Engineer: The target is the bacterial putative mRNA interferase YoeB: MNYTWEITNEAQLHFDFWSNSNNKSILRKIEKLVKEIDNSPRIGIGKPELLKRDLSGYWSRRINSEHRFVYHINDKDMIITIVSLRFHY

The starting antibody Fv, numbered sequentially along each chain, is: VH: EVQLVESGGGLVQPGGSLRLSCVASGLSIGPYTMSWVRQAPGKGLEWVSAIRQFRKKTYYSDSVKGRFTISRDSSMNTLYLQMDSLRVEDTAVYFCARLLLGDSDDDNIDGSLYDYWGQGTLVTVSS VL: QSVVTQPPSVSAAPGQKVTISCSGGSFNFGSKGISWYQQLPGTAPKLLIYDNNKRPSGIPDRFSGSKSGTSATLDITGLQTGDEADYYCGTTDDSGTYVVFGGGTKLTVL

Folding the sequences together gives this model.
């Protein structure tokens, strides 16, 4: 069974920023993380971490030293939601 | 394992319409750029349409622009191609394919590839 | 119109080597990562090579790719009768959204 992927409006703006800036290394890293999360949402590359405080229940993976891939996993409905692709917490 | 399975092809008269489906298993269709690629009998591969990952942004070859509409339904894990105002020259086997950006270490190399393909569905437009 | 040129056919005997060329007319082709696809009769295309010279898992090393300037090549060594197919090179469009295919090369194994 595969997850349905969703993206918040804010994360969509982040993705559009990377696309428009022609930052190929970040775009390729995001794609590698998507492939990894799609297969194994809680383990794998990018140092997966369960976030706390305001983002409790959200997962994070490293895009690079500055930026994080932040997402939520809903196993009941089989939904992964991307909430941020820029900055880190 | 990963499969892409097209359906919805058939025989249709010029001016008619068809809707193609591509059902994915073993991968989620929503986070990837997906394409339809066609091949007329005895001819080469021709890109037809694409839908970008995450976005609803769509792209069409000049030969089909205004007549074809690509869409996807992430909950059904399915890619669609609505084909309207069909012409004889649209006769082809239609494949769906997943596009990846590559993994070159050289940021000056701009490469994309289709790693997974469906088996194709035949569309015949004939009077 | 295709911006990528391939010879329409090549042939060689079993066990031999064949080289299939792929060329573009612009500097944009020179900066593109080239992919290669095998299409056996009556089947879907299959990725052989990407990023000029990388093989996906399951592709034997007798298939190899290279690129120099505005020309790319697919080399197939140890030819087998099962290699008889159409071979396509591909490059990406400027937006990174789709692949532009060459016209294809029919390989005949004699």
């Amino acid at each position: 069974m595969n997850y349905t992927w969703e993206i918040t409006n804010e994360a969509q703006l982040h993705f559009d920023f990377w696309s428009n800036s022609n930052n190929k290394s970040i775009l390729r890293k995001i794609e590698k993380l998507v492939k990894e999360i799609d297969n194994s949402p809680r383990i794998g590359i990018g140092k997966p971490e369960l976030l706390k405080r305001d983002l409790s229940g959200y997962w994070s993976r490293r895009i690079n030293s500055e930026h994080r891939f932040v997402y939520h996993i809903n196993d009941k409905d089989m939904i992964i939601t991307i909430v941020s692709l820029r900055f880190h917490y | 394992e990963v499969q892409l399975v097209e359906s919805g092809g058939g025989l249709v008269q010029p001016g008619g319409s068809l809707r193609l489906s591509c059902v994915a298993s073993g991968l989620s269709i929503g986070p990837y750029t997906m394409s339809w690629v066609r091949q007329a009998p005895g001819k080469g591969l021709e890109w037809v349409s694409a839908i970008r990952q995450f976005r609803k942004k769509t792209y069409y070859s000049d030969s089909v622009k205004g007549r074809f509409t690509i869409s996807r339904d992430s909950s059904m894990n399915t890619l669609y191609l609505q084909m309207d105002s069909l012409r004889v020259e649209d006769t082809a086997v239609y494949f769906c394919a997943r596009l990846l950006l590559g993994d070159s270490d050289d940021d000056n190399i701009d490469g994309s590839l289709y790693d997974y393909w469906g088996q194709g569905t035949l569309v015949t437009v004939s009077s | 119109q295709s911006v990528v040129t391939q010879p329409p056919s090549v042939s060689a005997a079993p066990g031999q080597k064949v080289t299939i060329s792929c060329s573009g007319g612009s500097f944009n082709f020179g900066s593109k990562g080239i992919s290669w696809y095998q299409q056996l009769p009556g089947t879907a295309p299959k990725l052989l090579i990407y990023d000029n010279n990388k093989r996906p898992s399951g592709i034997p090393d007798r298939f190899s790719g290279s690129k120099s300037g505005t020309s790319a090549t697919l080399d197939i060594t140890g030819l087998q009768t099962g290699d008889e197919a159409d071979y396509y090179c591909g490059t990406t469009d400027d937006s990174g959204t789709y692949v532009v295919f060459g016209g294809g090369t029919k390989l005949t194994v004699l």

Analyst: Every structure and effect on binding here comes from computation, not experiment.

Engineer: With H: and L: marking the antibody's heavy and light chains, rate H: leucine 100 to tyrosine. Does it help, hurt, or neither?

Analyst: It hurts predicted binding badly. H:Leu100, in CDR-H3, rests against the target's Glu31 and Lys35. Tyrosine yields no reliable docked structure, perhaps because its ring is too large for that space.

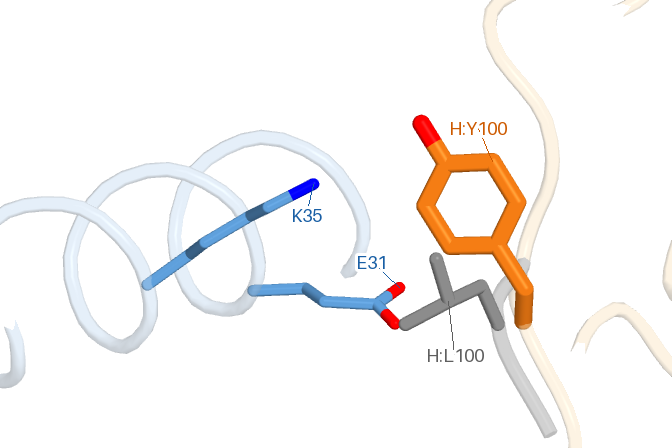
H: leucine 100 to tyrosine beside target Glu31 and Lys35, with the old side chain gray, the new one orange and the target blue. Only one of the repeated predictions is pictured each time, with dashes for its possible hydrogen bonds; the text counts only contacts that most of the models share.

Engineer: Is H: tyrosine 32 to tryptophan harmful or helpful?

Analyst: Very harmful, as modelled. H:Tyr32, in CDR-H1, lies against Val34 and Lys35 on a target helix. Tryptophan leaves the docking uncertain, so aromatic character alone seems insufficient.

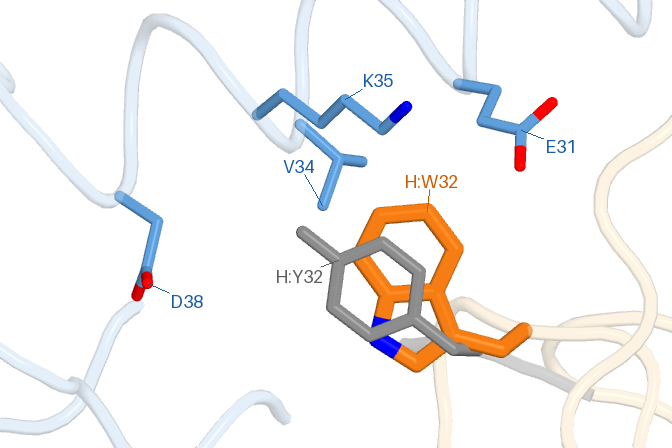
H: tyrosine 32 to tryptophan near target Glu31, Val34, Lys35 and Asp38.

Engineer: Does H: phenylalanine 54 to methionine retain, exceed, or fall short of the incumbent's binding?

Analyst: It is predicted to fall far short. H:Phe54, in CDR-H2, meets the target's hydrophobic Ile7, Phe15 and Ile82. Methionine is also hydrophobic, but flexible and ringless, and gives no dependable complex.

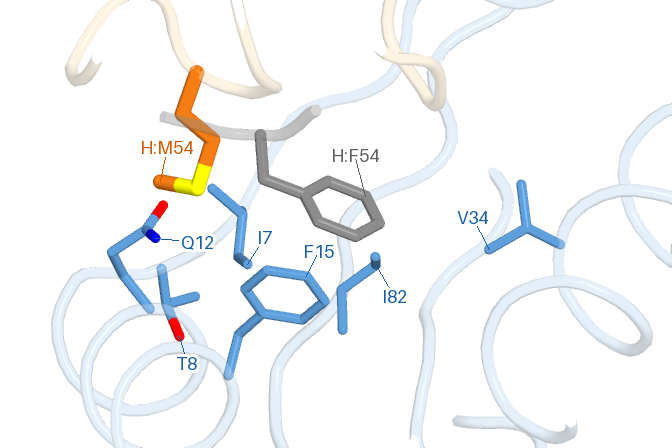
H: phenylalanine 54 to methionine, overlaid on the earlier pose, with target Ile7, Phe15, Val34 and Ile82.

Engineer: Stronger or weaker with H: aspartate 110 to glycine?

Analyst: Weaker, by prediction. H:Asp110, in CDR-H3, touches the target's Lys24, while glycine holds no lasting contact. Backbone hydrogen bonds from H:Leu27 to target Asn2 and H:Ile109 to target Arg28 also disappear, as does H:Leu101's packing against target Glu31. Glycine may loosen the loop.

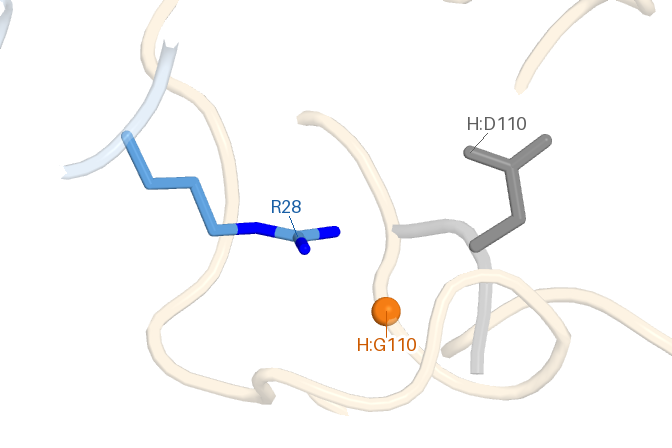
H: aspartate 110 to glycine near target Arg28, with the old binder overlaid on the new pose.

Engineer: How would you rate H: arginine 52 to glycine?

Analyst: It helps predicted binding and becomes the incumbent. H:Arg52, in CDR-H2, only grazes the target's Ser19, and glycine makes no stable contact. H:Arg55 gains hydrogen bonds to target Asn9 and the Ile7 backbone, though H:Asp107 loses its salt bridge to target Arg28. The benefit may come indirectly, through the loop resettling.

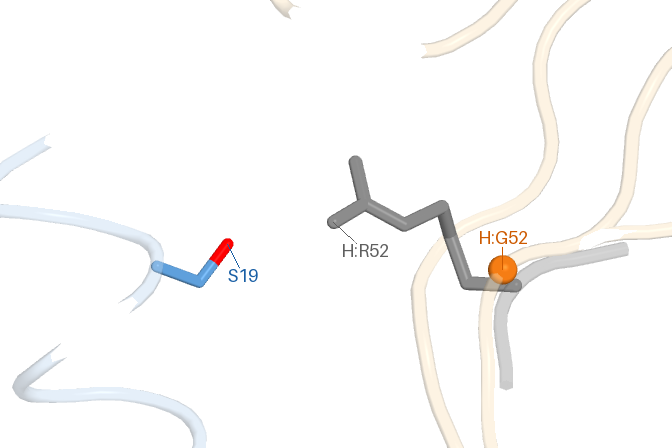
H: arginine 52 to glycine near target Ser19.

Engineer: Is H: proline 31 to phenylalanine helpful or harmful?

Analyst: Severely harmful in the prediction. H:Pro31, in CDR-H1, nestles against the target's Trp5 and Val34. Phenylalanine produces no trustworthy arrangement, plausibly for lack of room.

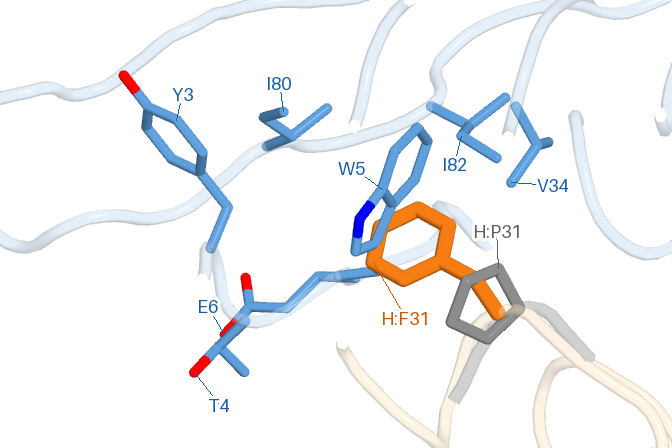
H: proline 31 to phenylalanine, overlaid on the earlier pose, with target Tyr3, Trp5, Val34 and Ile82.

Engineer: Does H: proline 31 to threonine match the incumbent, beat it, or fall short?

Analyst: Its computed binding falls far short, again without reliable docking. Threonine is small, so bulk cannot explain everything. Its hydroxyl or branched shape may suit the target's nonpolar Trp5 and Val34 poorly.

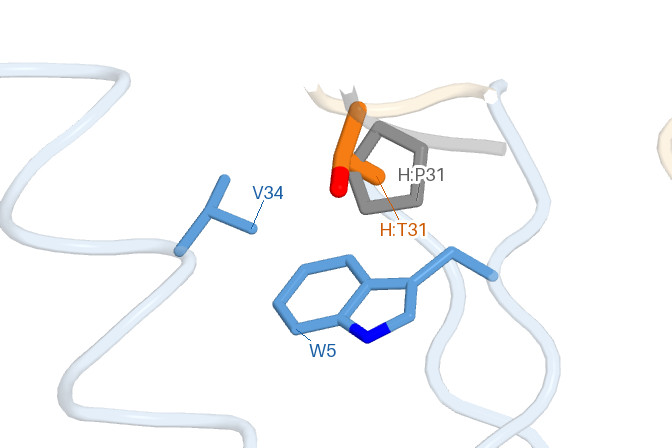
H: proline 31 to threonine beside target Trp5 and Val34.

Engineer: Take H: glutamine 53 to arginine, H: glycine 102 to serine and H: glycine 111 to serine together. Stronger or weaker?

Analyst: Much weaker, as predicted. H:Arg53 keeps glutamine's contact with target Phe15 and adds a salt bridge to Glu31, and H:Asp107 regains its bridge to target Arg28. In CDR-H3, H:Ser102 still brushes target Arg28 but no longer Glu31, while H:Ser111 loses its faint Arg28 contact. These contacts don't explain the drop, and no single substitution can be blamed.

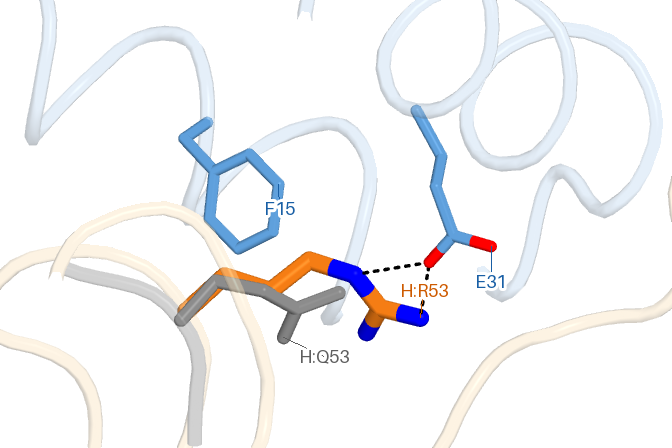
H: glutamine 53 to arginine with target Phe15 and Glu31.

Engineer: Rate H: phenylalanine 54 to leucine.

Analyst: It hurts greatly in the model, with no credible complex. Like methionine, leucine is hydrophobic, but it probably cannot replace a flat ring against the target's Ile7, Phe15 and Ile82.

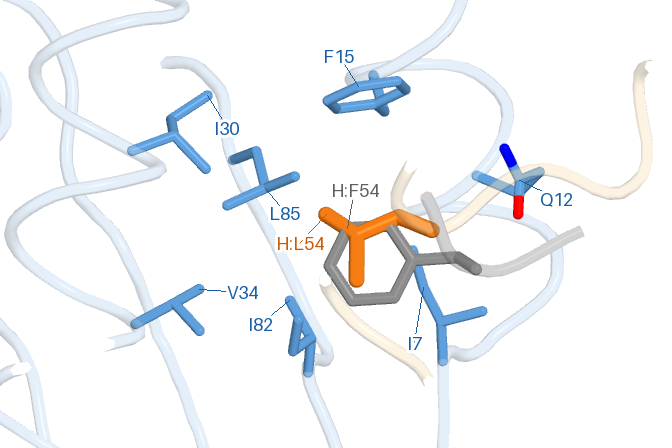
H: phenylalanine 54 to leucine among target Ile7, Phe15, Val34 and Ile82.

Engineer: Is combining H: arginine 55 to tyrosine, H: isoleucine 109 to valine and L: aspartate 51 to histidine harmful or helpful?

Analyst: Neither; it is predicted to be roughly neutral, so the incumbent stays. H:Tyr55 trades arginine's contacts with target Ile7 and Asn9 for packing against Gln12. H:Val109 keeps the backbone hydrogen bond to target Arg28, which L:His51, in CDR-L2, now skims. H:Gly102 gains a backbone hydrogen bond to target Glu31. Gains and losses may cancel.

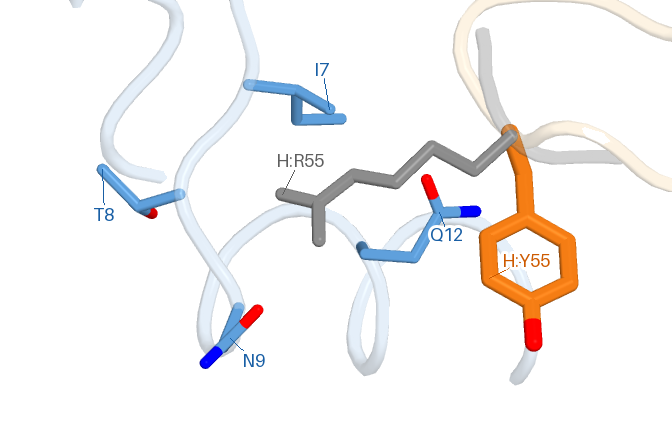
H: arginine 55 to tyrosine with target Ile7, Thr8, Asn9 and Gln12.

Engineer: How does a design with H: serine 28 to leucine, H: leucine 100 to histidine and H: isoleucine 109 to glutamate compare with the incumbent?

Analyst: Its expected binding falls far short, and its placement is uncertain. H:Ser28, in CDR-H1, hydrogen-bonds to target Asp38 and the Tyr3 backbone, which leucine's side chain cannot do. Histidine puts a polar ring where H:Leu100 packed, and glutamate adds charge where H:Ile109's backbone held target Arg28. Their effects cannot be separated.

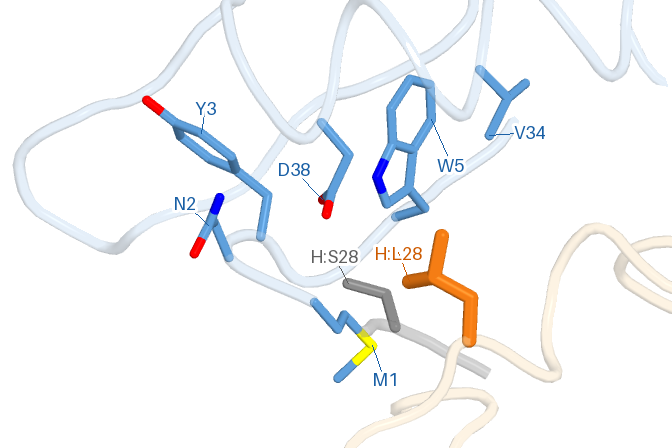
H: serine 28 to leucine near target Asn2, Tyr3, Trp5 and Asp38.

Engineer: Stronger or weaker with H: lysine 56 to asparagine?

Analyst: Stronger, by prediction, and this design becomes the incumbent. H:Lys56, in CDR-H2, only skirts the target's Asp16, and asparagine has no persistent contact. H:Arg55 even loses its hydrogen bond to the target's Ile7 backbone, so the contacts leave the gain unexplained.

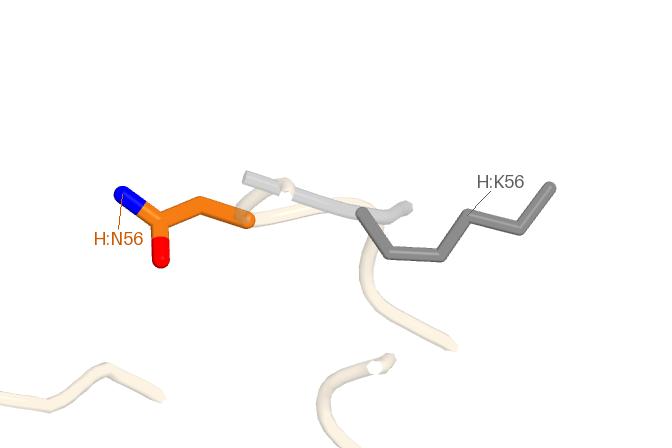
H: lysine 56 to asparagine, with the old binder overlaid on the new pose and no target residue close enough to draw.

Engineer: Does H: tyrosine 32 to arginine help or hurt?

Analyst: It hurts modelled binding sharply, with no convincing docking. Arginine gives up the ring against target Val34 and brings positive charge near Lys35. Taken with tryptophan, this suggests tyrosine's particular shape and chemistry matter.

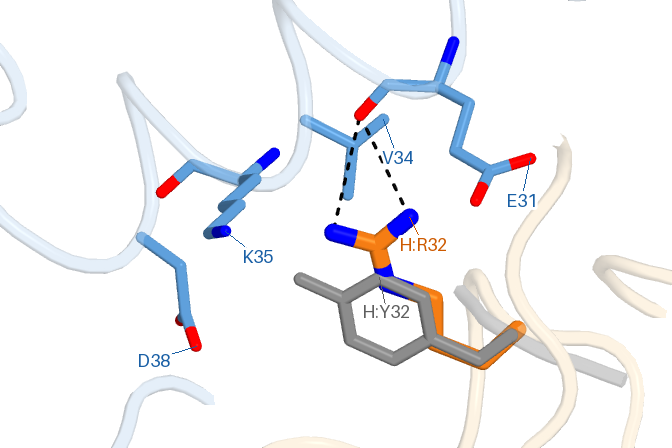
H: tyrosine 32 to arginine near target Glu31, Val34, Lys35 and Asp38.

Engineer: Is H: phenylalanine 54 to tyrosine harmful or helpful?

Analyst: Predicted to be very harmful, with no settled complex. The ring remains, but its hydroxyl may be too bulky or polar for the target's Ile7, Phe15 and Ile82.

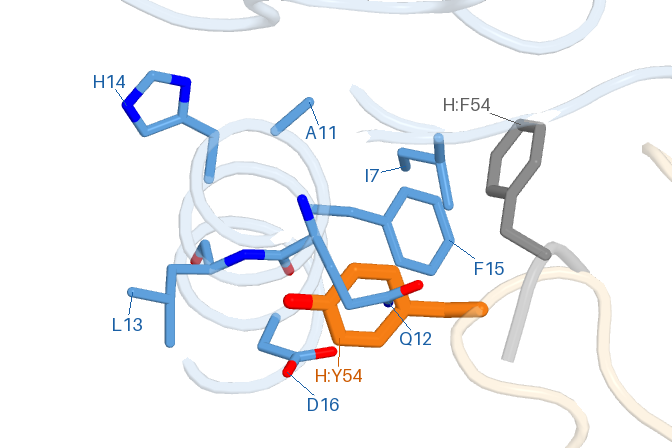
H: phenylalanine 54 to tyrosine, overlaid on the earlier pose, with target Ile7, Gln12, Phe15 and Asp16.

Engineer: Do H: proline 31 to alanine, H: glycine 52 to arginine and H: aspartate 110 to tryptophan together retain, exceed, or fall short of the incumbent's binding?

Analyst: They exceed it in the prediction and are carried forward. H:Ala31 keeps contact with target Trp5 but not Val34, and the restored H:Arg52 brushes target Phe15 and Ser19. H:Trp110 packs against target Lys24, without the salt bridge aspartate makes in the previous incumbent.

Elsewhere, H:Tyr32 gains packing and a hydrogen bond with target Asp38, and H:Phe54 reaches target Trp5. H:Leu27 loses its hydrogen bond to target Asn2, and H:Leu101 its packing against target Arg28. No single substitution earns the credit.

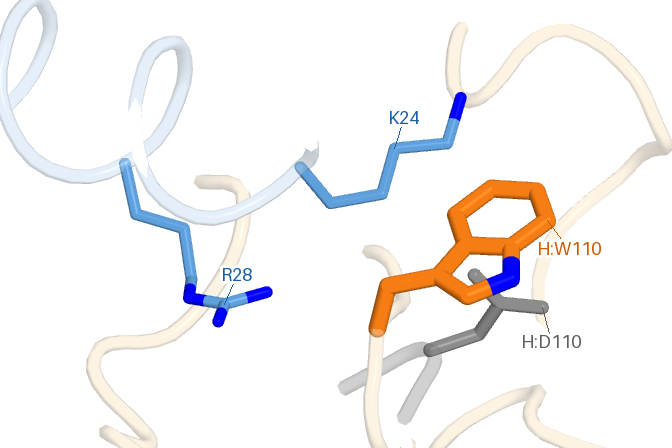
H: aspartate 110 to tryptophan with target Lys24 and Arg28.

Engineer: Stronger or weaker with H: glycine 30 to alanine?

Analyst: Much weaker, as computed. Either residue at this CDR-H1 position just grazes target Trp5. Yet H:Phe54 loses target Val34, framework H:Asn77 loses target Asn2, and H:Arg55 loses the Ile7 backbone bond it has regained in the incumbent. The loop may need a backbone shape that favors glycine.

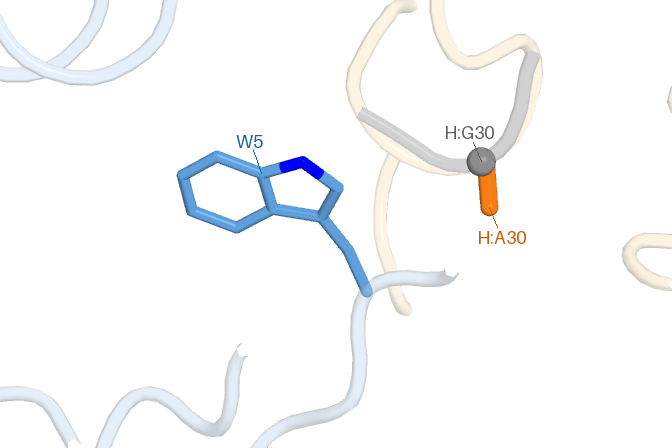
H: glycine 30 to alanine beside target Trp5.

Engineer: Which design is best overall?

Analyst: The one carrying H:Ala31, H:Asn56 and H:Trp110, with H:Arg52 restored. It has a confidently modelled interface and is predicted to bind far better than the start: VH: EVQLVESGGGLVQPGGSLRLSCVASGLSIGAYTMSWVRQAPGKGLEWVSAIRQFRNKTYYSDSVKGRFTISRDSSMNTLYLQMDSLRVEDTAVYFCARLLLGDSDDDNIWGSLYDYWGQGTLVTVSS VL: QSVVTQPPSVSAAPGQKVTISCSGGSFNFGSKGISWYQQLPGTAPKLLIYDNNKRPSGIPDRFSGSKSGTSATLDITGLQTGDEADYYCGTTDDSGTYVVFGGGTKLTVL

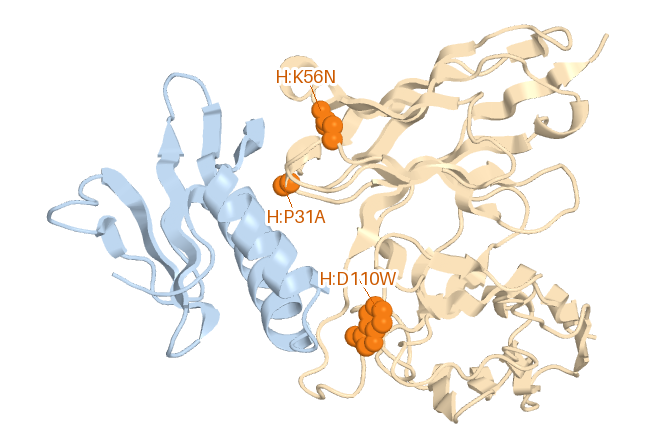
The final complex, with the target pale blue, the binder pale orange and side chains differing from the start as orange spheres.

Engineer: What does this target want from a binder?

Analyst: The predictions favor a heavy-chain interface built around H:Phe54, a nonpolar ring against target Trp5, Ile7, Phe15, Val34 and Ile82. In CDR-H1, they favor H:Ser28's hydroxyl for target Tyr3 and Asp38, glycine at H:30, compact nonpolar alanine or proline at H:31, and H:Tyr32 against target Lys35 and Asp38.

In CDR-H3, they favor aliphatic H:Leu100 and H:Leu101 against the helix bearing target Glu31, backbone hydrogen bonds to target Arg28 and Glu31, and a side chain at H:110 that reaches target Lys24. Peripheral H:52 and H:56 appear more adaptable.

They argue against replacing H:Phe54 or H:Tyr32, even with similar residues, against phenylalanine or threonine at H:31 and rings at H:100, and against assuming that extra salt bridges make a better design.